# Binder design review: a DUF302 domain-containing protein

This site asks a binder to cover hydrophobic side chains while accommodating the acidic and basic groups scattered among them. It spans strands, helices and loops of a DUF302 domain-containing protein from Gammaproteobacteria. The starting design is a 78-residue minibinder that meets it with two helices and adjoining loops.

Target sequence: MRIWLAGILLMVAASVNAQDLYMARSQMAFPETMIALQKAIKVQGYTLSRVQRVDIGLTKSGFKTDRYRVVFFGKPEEIRELGDRYLDLVPYLPLKIAIFAEGDETLLLASSFEHLRPFYTQADIRKHFDVWETDLQHILEQVRLSE

Starting binder: YVKEILERMFKRVKPFAKDKNSFYSALLVILHDAIEILGAEMRYKRGLKDEFEPDEDFYKEVEKLFKFFLKLLEKYDQ

The predicted pose of the binder on its target:
């Protein structure tokens, strides 16, 4: 009993190590990674909503920056239904992934919903958090594996 | 709560980014996330069900969070 429990516990511990940030490094340059990201979003069943050009805003404020975007995406019917039912969830919709250049490579960051969970106790909201976290990780992994 | 989360994210971002520009880009992501978490916490503690509207107390808390962020930057930019 203890030996198989130790093996199960190790697998559960690896699965239960919640992460507050999902981070991926792409070996492709920024333009190629942006194409791969938008494709991975569509393959995962999401609709691209908009791309915010953070580097343009920082330049207008007098900061030097490299290429930096935030890509917003979601499932329109899901977002409409959740937004109608839960007004306090609206500020965190739709999903987003930050993407920025690092030399000839590209970094991608997405926040989990781990730190929002204490403030959203409804079971259906938490199930959406679970699905969105899984999908975010799949999207980032597909970009990481692209060439 | 939010300060502990911000420091944990700093620790994760520091070894991930290889240069200063990418490090600062990642720091903007985690700062923005921390501000969103702060807003969610304040809304929850007030019992609000509506979209959170920033007020003077929220901006005071954001200023405190930003000062803490600058302390973390000094600590981890070394």
């Amino acid at each position: 009993m203890r030996i198989w429990l130790a093996g199960i516990l190790l697998m559960v511990a690896a699965s239960v190590n919640a992460q507050d940030l999902y981070m991926a490094r792409s070996q492709m340059a920024f333009p190629e990674t942006m194409i791969a990201l938008q494709k991975a979003i569509k393959v995962q069943g999401y609709t691209l909503s908009r791309v915010q050009r953070v580097d343009i805003g920082l330049t207008k404020s007098g900061f030097k920056t490299d290429r930096y975007r935030v890509v917003f995406f979601g499932k329109p019917e899901e977002i409409r239904e959740l937004g109608d039912r839960y007004l306090d969830l609206v500020p965190y919709l739709p999903l987003k992934i930050a993407i920025f250049a690092e030399g000839d490579e590209t970094l991608l960051l997405a926040s989990s919903f781990e730190h929002l969970r204490p403030f959203y106790t409804q079971a259906d909201i938490r199930k959406h958090f679970d699905v969105w976290e899984t999908d975010l990780q799949h999207i980032l992994e597909q970009v990481r594996l692209s060439e | 709560y939010v300060k502990e989360i911000l420091e944990r994210m700093f620790k994760r971002v520091k070894p991930f980014a290889k240069d200063k520009n990418s490090f600062y880009s990642a720091l903007l992501v985690i700062l923005h996330d921390a501000i969103e978490i702060l807003g969610a916490e304040m809304r929850y503690k007030r019992g609000l069900k509506d979209e959170f509207e920033p007020d003077e107390d929220f901006y005071k808390e954001v200023e405190k969070l930003f000062k803490f962020f600058l302390k973390l930057l000094e600590k981890y930019d070394q």

All structures and binding outcomes here are computed, not measured. Each trial makes one edit to the binder and is compared with the working design, the best so far.

## The middle of helix 2 and the connecting loop

Here is what p.Leu28Ala does to this binder: it leaves predicted affinity about the same. In helix 2, leucine rests against target Leu58 and Tyr68, whereas alanine only grazes Tyr68. Binder Tyr24 gains contact with target Phe63, which may compensate. Leucine stays.

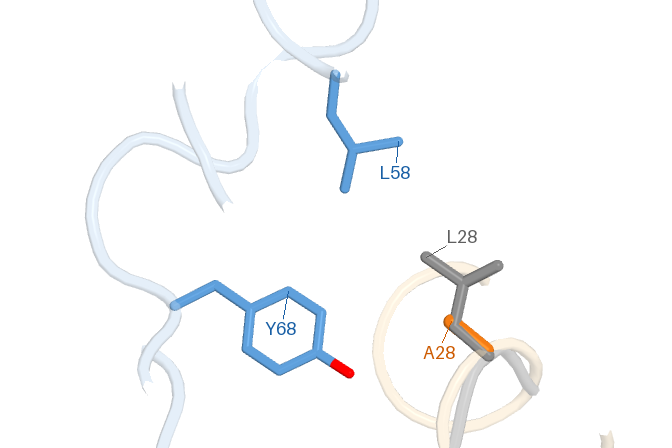
The p.Leu28Ala edit near target Leu58 and Tyr68, with the old side chain gray, the new one orange and target residues blue. The close-ups each come from a single predicted structure, whose polar contacts are dashed; the text follows the consensus of the predictions, so the two can differ.

When p.Asp19His is introduced, the modelled complex is essentially no tighter or weaker. Asp19, in the loop between the helices, lies near the like charge of target Glu102. Histidine removes that pairing, touches Glu102 and forms a backbone hydrogen bond to it. However, binder Lys18 loses its packing with Glu102 and its salt bridge to target Glu105, so the effects may cancel. The edit is not kept.

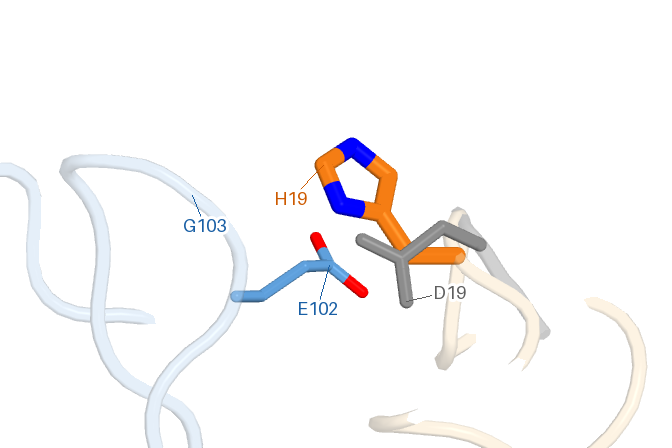
The p.Asp19His edit beside target Glu102 and Gly103.

## The far end of helix 2

Applied to the working design, p.Tyr44Lys disfavors predicted binding. Tyr44 lies against target Phe119. Lysine keeps that contact and adds a hydrogen bond to the backbone of target Pro118, but a flexible chain is probably a poor substitute for a broad ring. Among other losses, binder Ala40 no longer packs against target Tyr92. Tyrosine stays.

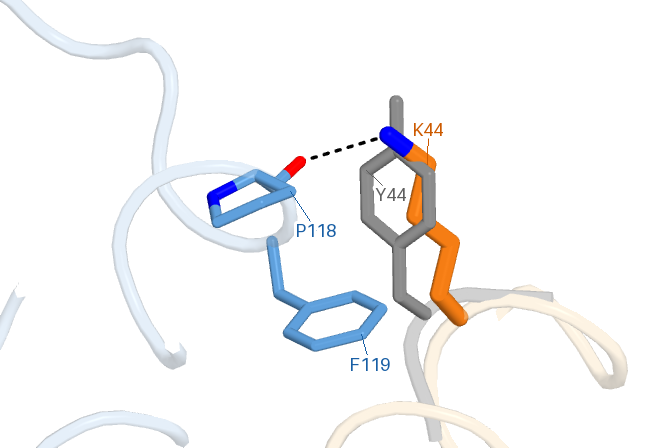
The p.Tyr44Lys edit with target Pro118 and Phe119.

The p.Arg43Glu edit lowers predicted affinity sharply. Arg43 lies along target Asp88 and hydrogen-bonds to target Tyr120. Glutamate loses that bond and sets a negative charge beside Asp88. Binder Ala40 also loses its contacts with target Tyr92, and binder Lys49 its backbone bond to Asp88. Repulsion plausibly unsettles this whole end, and the edit is dropped.

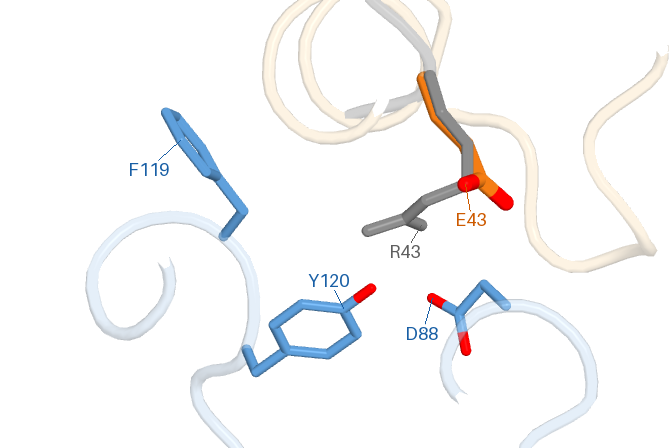
The p.Arg43Glu edit among target Asp88, Phe119 and Tyr120.

With p.Tyr44Glu, the modelled complex is weaker. Glutamate still reaches target Phe119, but the packing between binder Ala40 and target Tyr92 disappears again. Since both charges fare worse here, the loss of tyrosine's ring is a likelier cause than the sign of the charge. The working design is unchanged.

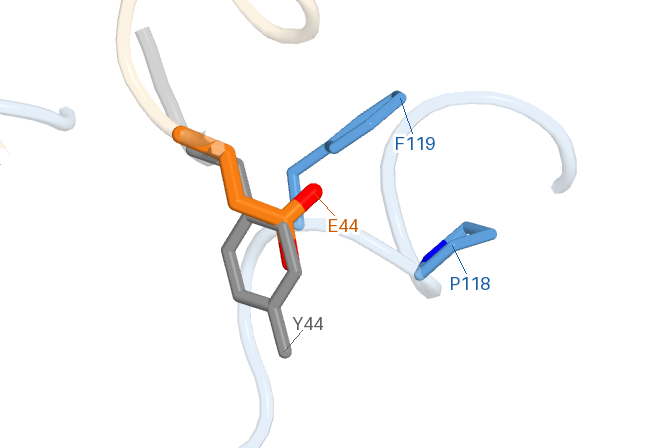
The p.Tyr44Glu edit with target Pro118 and Phe119.

## Around target Glu102 and His115

In the working design, p.Asp19Asn is predicted to be roughly binding-neutral. The amide removes this loop residue's negative charge and only brushes target Glu102 and Gly103. Together with the histidine result, this suggests that the original like-charge pairing costs little. Aspartate remains.

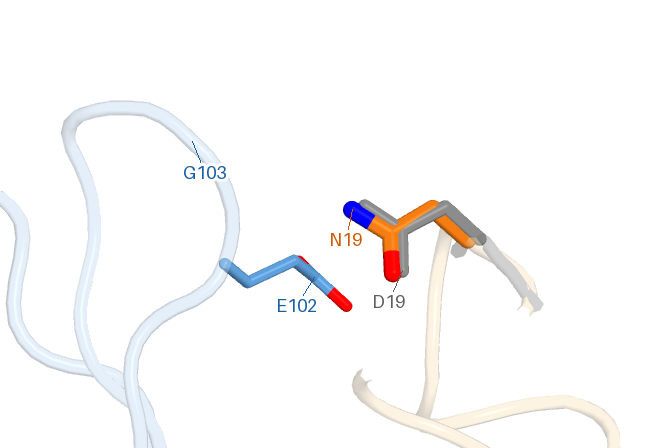
The p.Asp19Asn edit beside target Glu102 and Gly103.

As for p.Ile37Thr, it raises predicted affinity. Both side chains sit in helix 2 against target His115, and the only contact change is that binder Leu28 loses target Leu58. The contacts do not explain the gain, though a smaller, more polar neighbor may suit the imidazole. The edit joins the working design.

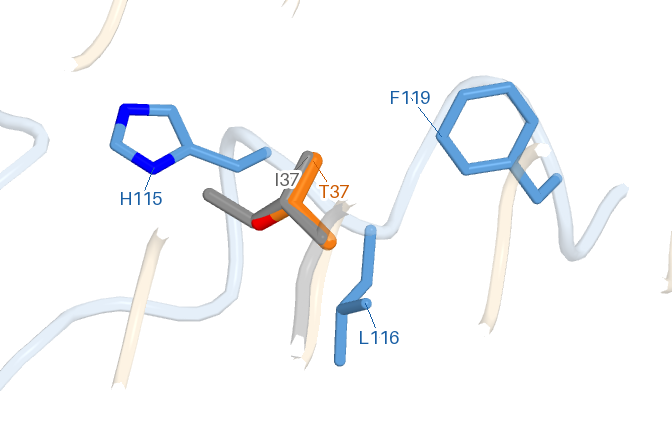
The p.Ile37Thr edit near target His115, Leu116 and Phe119.

## The target's strands and the Asp88–Phe119 region

When p.Phe16Leu is introduced, the modelled complex is much weaker. From helix 1, Phe16 covers target Met23, Ala24, Leu107 and Leu109. Leucine keeps only Met23 and the backbone hydrogen bond to target Arg25. Hydrophobicity alone seems insufficient, as the ring's reach is apparently needed to span these strands. Phenylalanine stays.

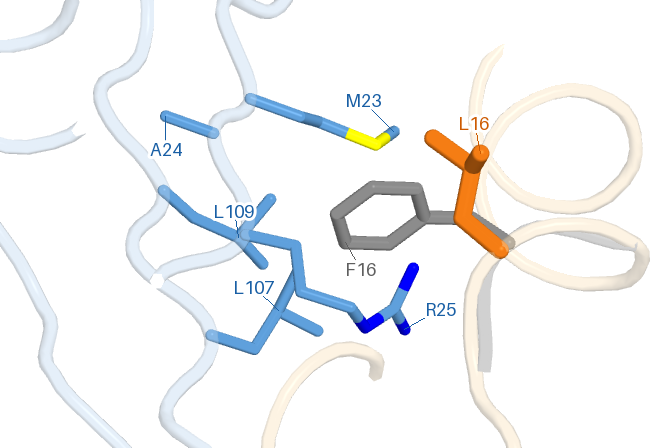
The p.Phe16Leu edit over target Met23, Ala24, Arg25, Leu107 and Leu109.

Applied to the working design, p.Lys18Tyr disfavors computed binding. In the connecting loop, Lys18 touches target Arg25 and Glu102, makes a backbone hydrogen bond to Glu102 and forms a salt bridge with target Glu105. Tyrosine keeps the packing and backbone bond but loses the bridge, which probably matters more than relieving the like-charge pairing with Arg25. It is not kept.

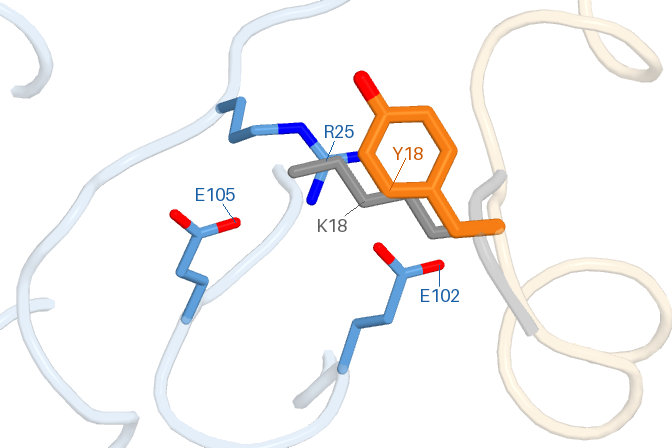
The p.Lys18Tyr edit among target Arg25, Glu102 and Glu105.

The p.Arg43His edit leaves predicted affinity about unchanged. Late in helix 2, arginine now hydrogen-bonds to target Tyr120 and the backbone of target Asp88, whereas histidine scarcely meets Asp88. Those bonds therefore look dispensable, which supports repulsion as the explanation for the glutamate result. Arginine remains.

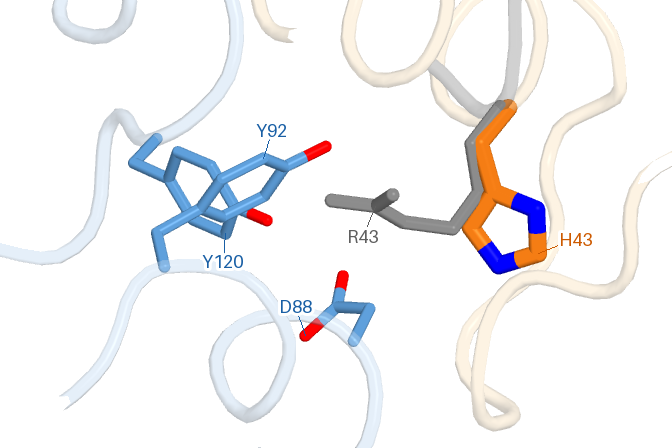
The p.Arg43His edit near target Asp88, Tyr92 and Tyr120.

With p.Ala17Asn in place, the modelled complex is weaker. This loop alanine just grazes target Glu102, while asparagine also brushes target Arg25, Phe100 and Leu107 without gaining a hydrogen bond. Such light contacts offer no clear explanation, although an unpaired amide near hydrophobic groups could be costly. Alanine stays.

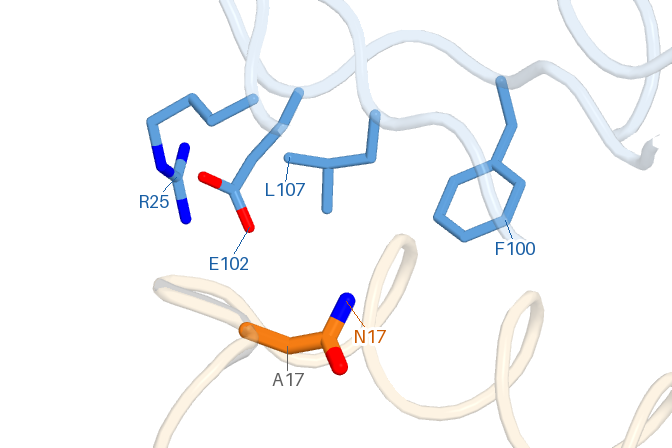
The p.Ala17Asn edit near target Arg25, Phe100, Glu102 and Leu107.

Made in the working design, p.Tyr44His disfavors predicted binding. Histidine keeps the contact from helix 2 to target Phe119 but, like lysine and glutamate, loses the packing of binder Ala40 against target Tyr92. A smaller, more polar ring appears unable to seat this end as tyrosine does. The edit is dropped.

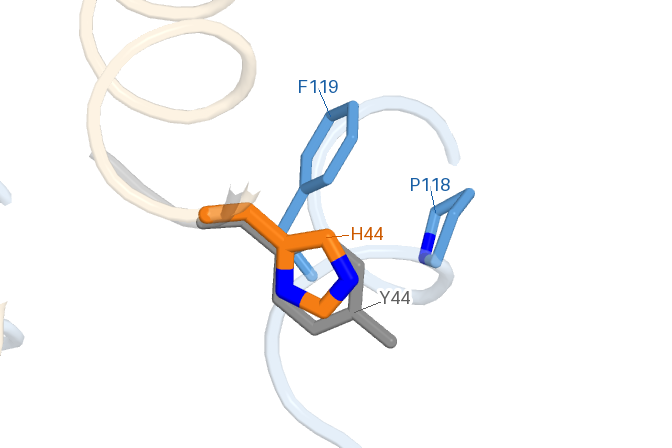
The p.Tyr44His edit with target Pro118 and Phe119.

## The charged residues along the strands

Here is what p.Lys18Phe does: it lowers predicted affinity greatly. Like tyrosine, phenylalanine preserves the loop's contacts with target Arg25 and Glu102 but cannot form the salt bridge to target Glu105. Binder Ala40 also loses its packing with target Tyr92. A wholly nonpolar ring may suit these charged surroundings even less than tyrosine does, and it is not kept.

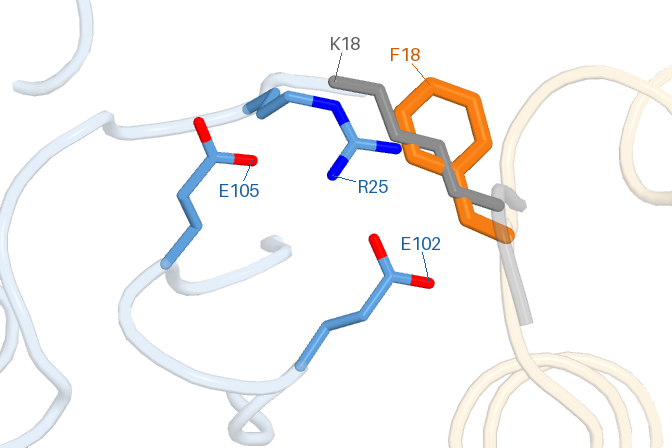
The p.Lys18Phe edit among target Arg25, Glu102 and Glu105.

When p.Lys18Arg is introduced, the modelled complex is tighter. Arginine retains all of lysine's contacts, including the salt bridge to target Glu105, and elsewhere binder Arg8 gains a hydrogen bond to target His115. The broader guanidinium group may engage the carboxylate better, though the contacts do not establish this. The edit is carried forward.

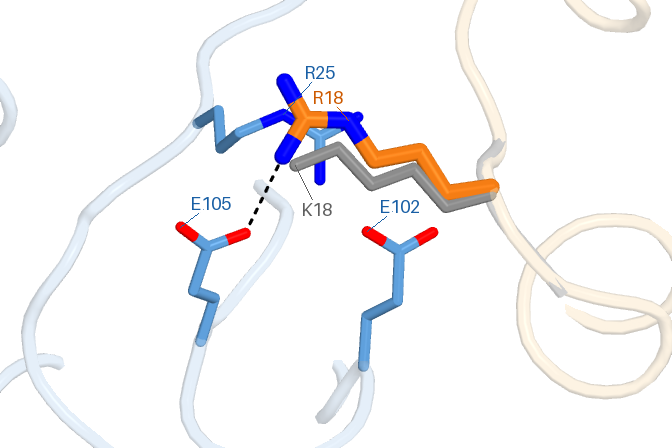
The p.Lys18Arg edit among target Arg25, Glu102 and Glu105.

Applied to the working design, p.Arg12Gln is about neutral for predicted binding. Arg12, in helix 1, forms a salt bridge with target Asp20, hydrogen-bonds to the backbone of target Leu21 and lies against Leu21 and Met23. Glutamine offers only a hydrogen bond to Asp20, and the bond from binder Arg8 to target His115 is lost. New packing of binder Met9 against Asp20 and binder Asp33 against target Ser111 may compensate. Arginine stays.

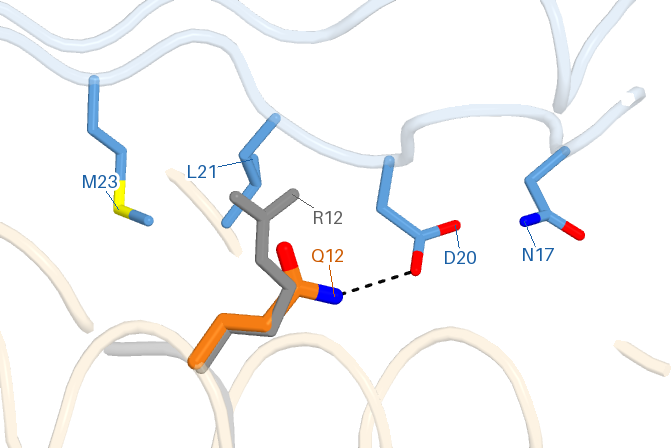
The p.Arg12Gln edit near target Asn17, Asp20, Leu21 and Met23.

## Where helix 2 crosses the strands

The p.Ser22Ala edit lowers predicted affinity substantially. Early in helix 2, both residues fit against target Phe100 and Glu102, but only serine hydrogen-bonds to Glu102. Binder Arg8, Met9 and Asp33 also lose their contacts with target His115. The hydroxyl may thus help position the binder as a whole, and serine is retained.

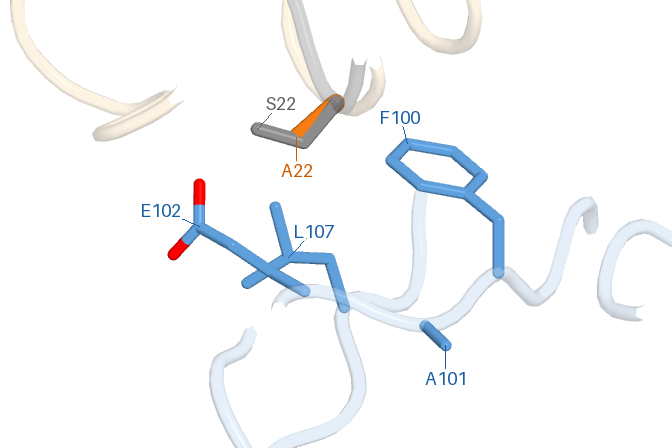
The p.Ser22Ala edit near target Phe100, Ala101, Glu102 and Leu107.

With p.Asp33Tyr, the modelled complex is weaker. From the middle of helix 2, Asp33 hydrogen-bonds to target Ser111 and His115. Tyrosine trades those bonds for packing against both residues and target Lys96, while binder Tyr1, Arg8 and Met9 lose interactions with His115. The bulky ring probably disturbs this polar network, and aspartate stays.

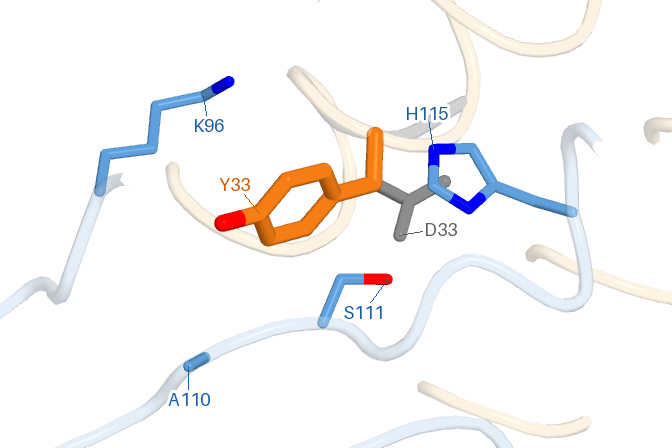
The p.Asp33Tyr edit near target Lys96, Ala110, Ser111 and His115.

## The resulting design

The best design overall carries p.Ile37Thr + p.Lys18Arg. It is predicted to bind better than the starting design, and its interface is modelled with confidence.

Final binder: YVKEILERMFKRVKPFARDKNSFYSALLVILHDAIETLGAEMRYKRGLKDEFEPDEDFYKEVEKLFKFFLKLLEKYDQ

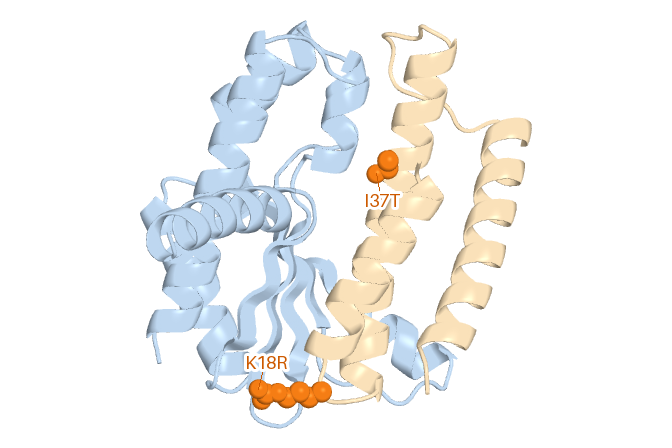
The whole final complex, with the target pale blue, the binder pale orange and the side chains changed by p.Ile37Thr + p.Lys18Arg as orange spheres.

## What this target wants

The predictions favor large aromatic side chains at two binder positions: Phe16 across target Met23, Ala24, Leu107 and Leu109, and Tyr44 against target Phe119. They favor a positive charge at binder position 18, preferably arginine, to pair with target Glu105. Small polar side chains suit three positions in helix 2: Ser22 bonding to target Glu102, Asp33 bonding to target Ser111 and His115, and Thr37 beside His115. Binder positions 12, 19 and 28 tolerate the substitutions tried, and position 43 accepts histidine.

The changes to avoid, by these predictions, are an acid at binder position 43 beside target Asp88, aromatic rings at 18 or 33, and asparagine in place of Ala17. The models also disfavor removing the Ser22 hydroxyl, shrinking Phe16, or replacing Tyr44 with a charged side chain or a smaller polar ring.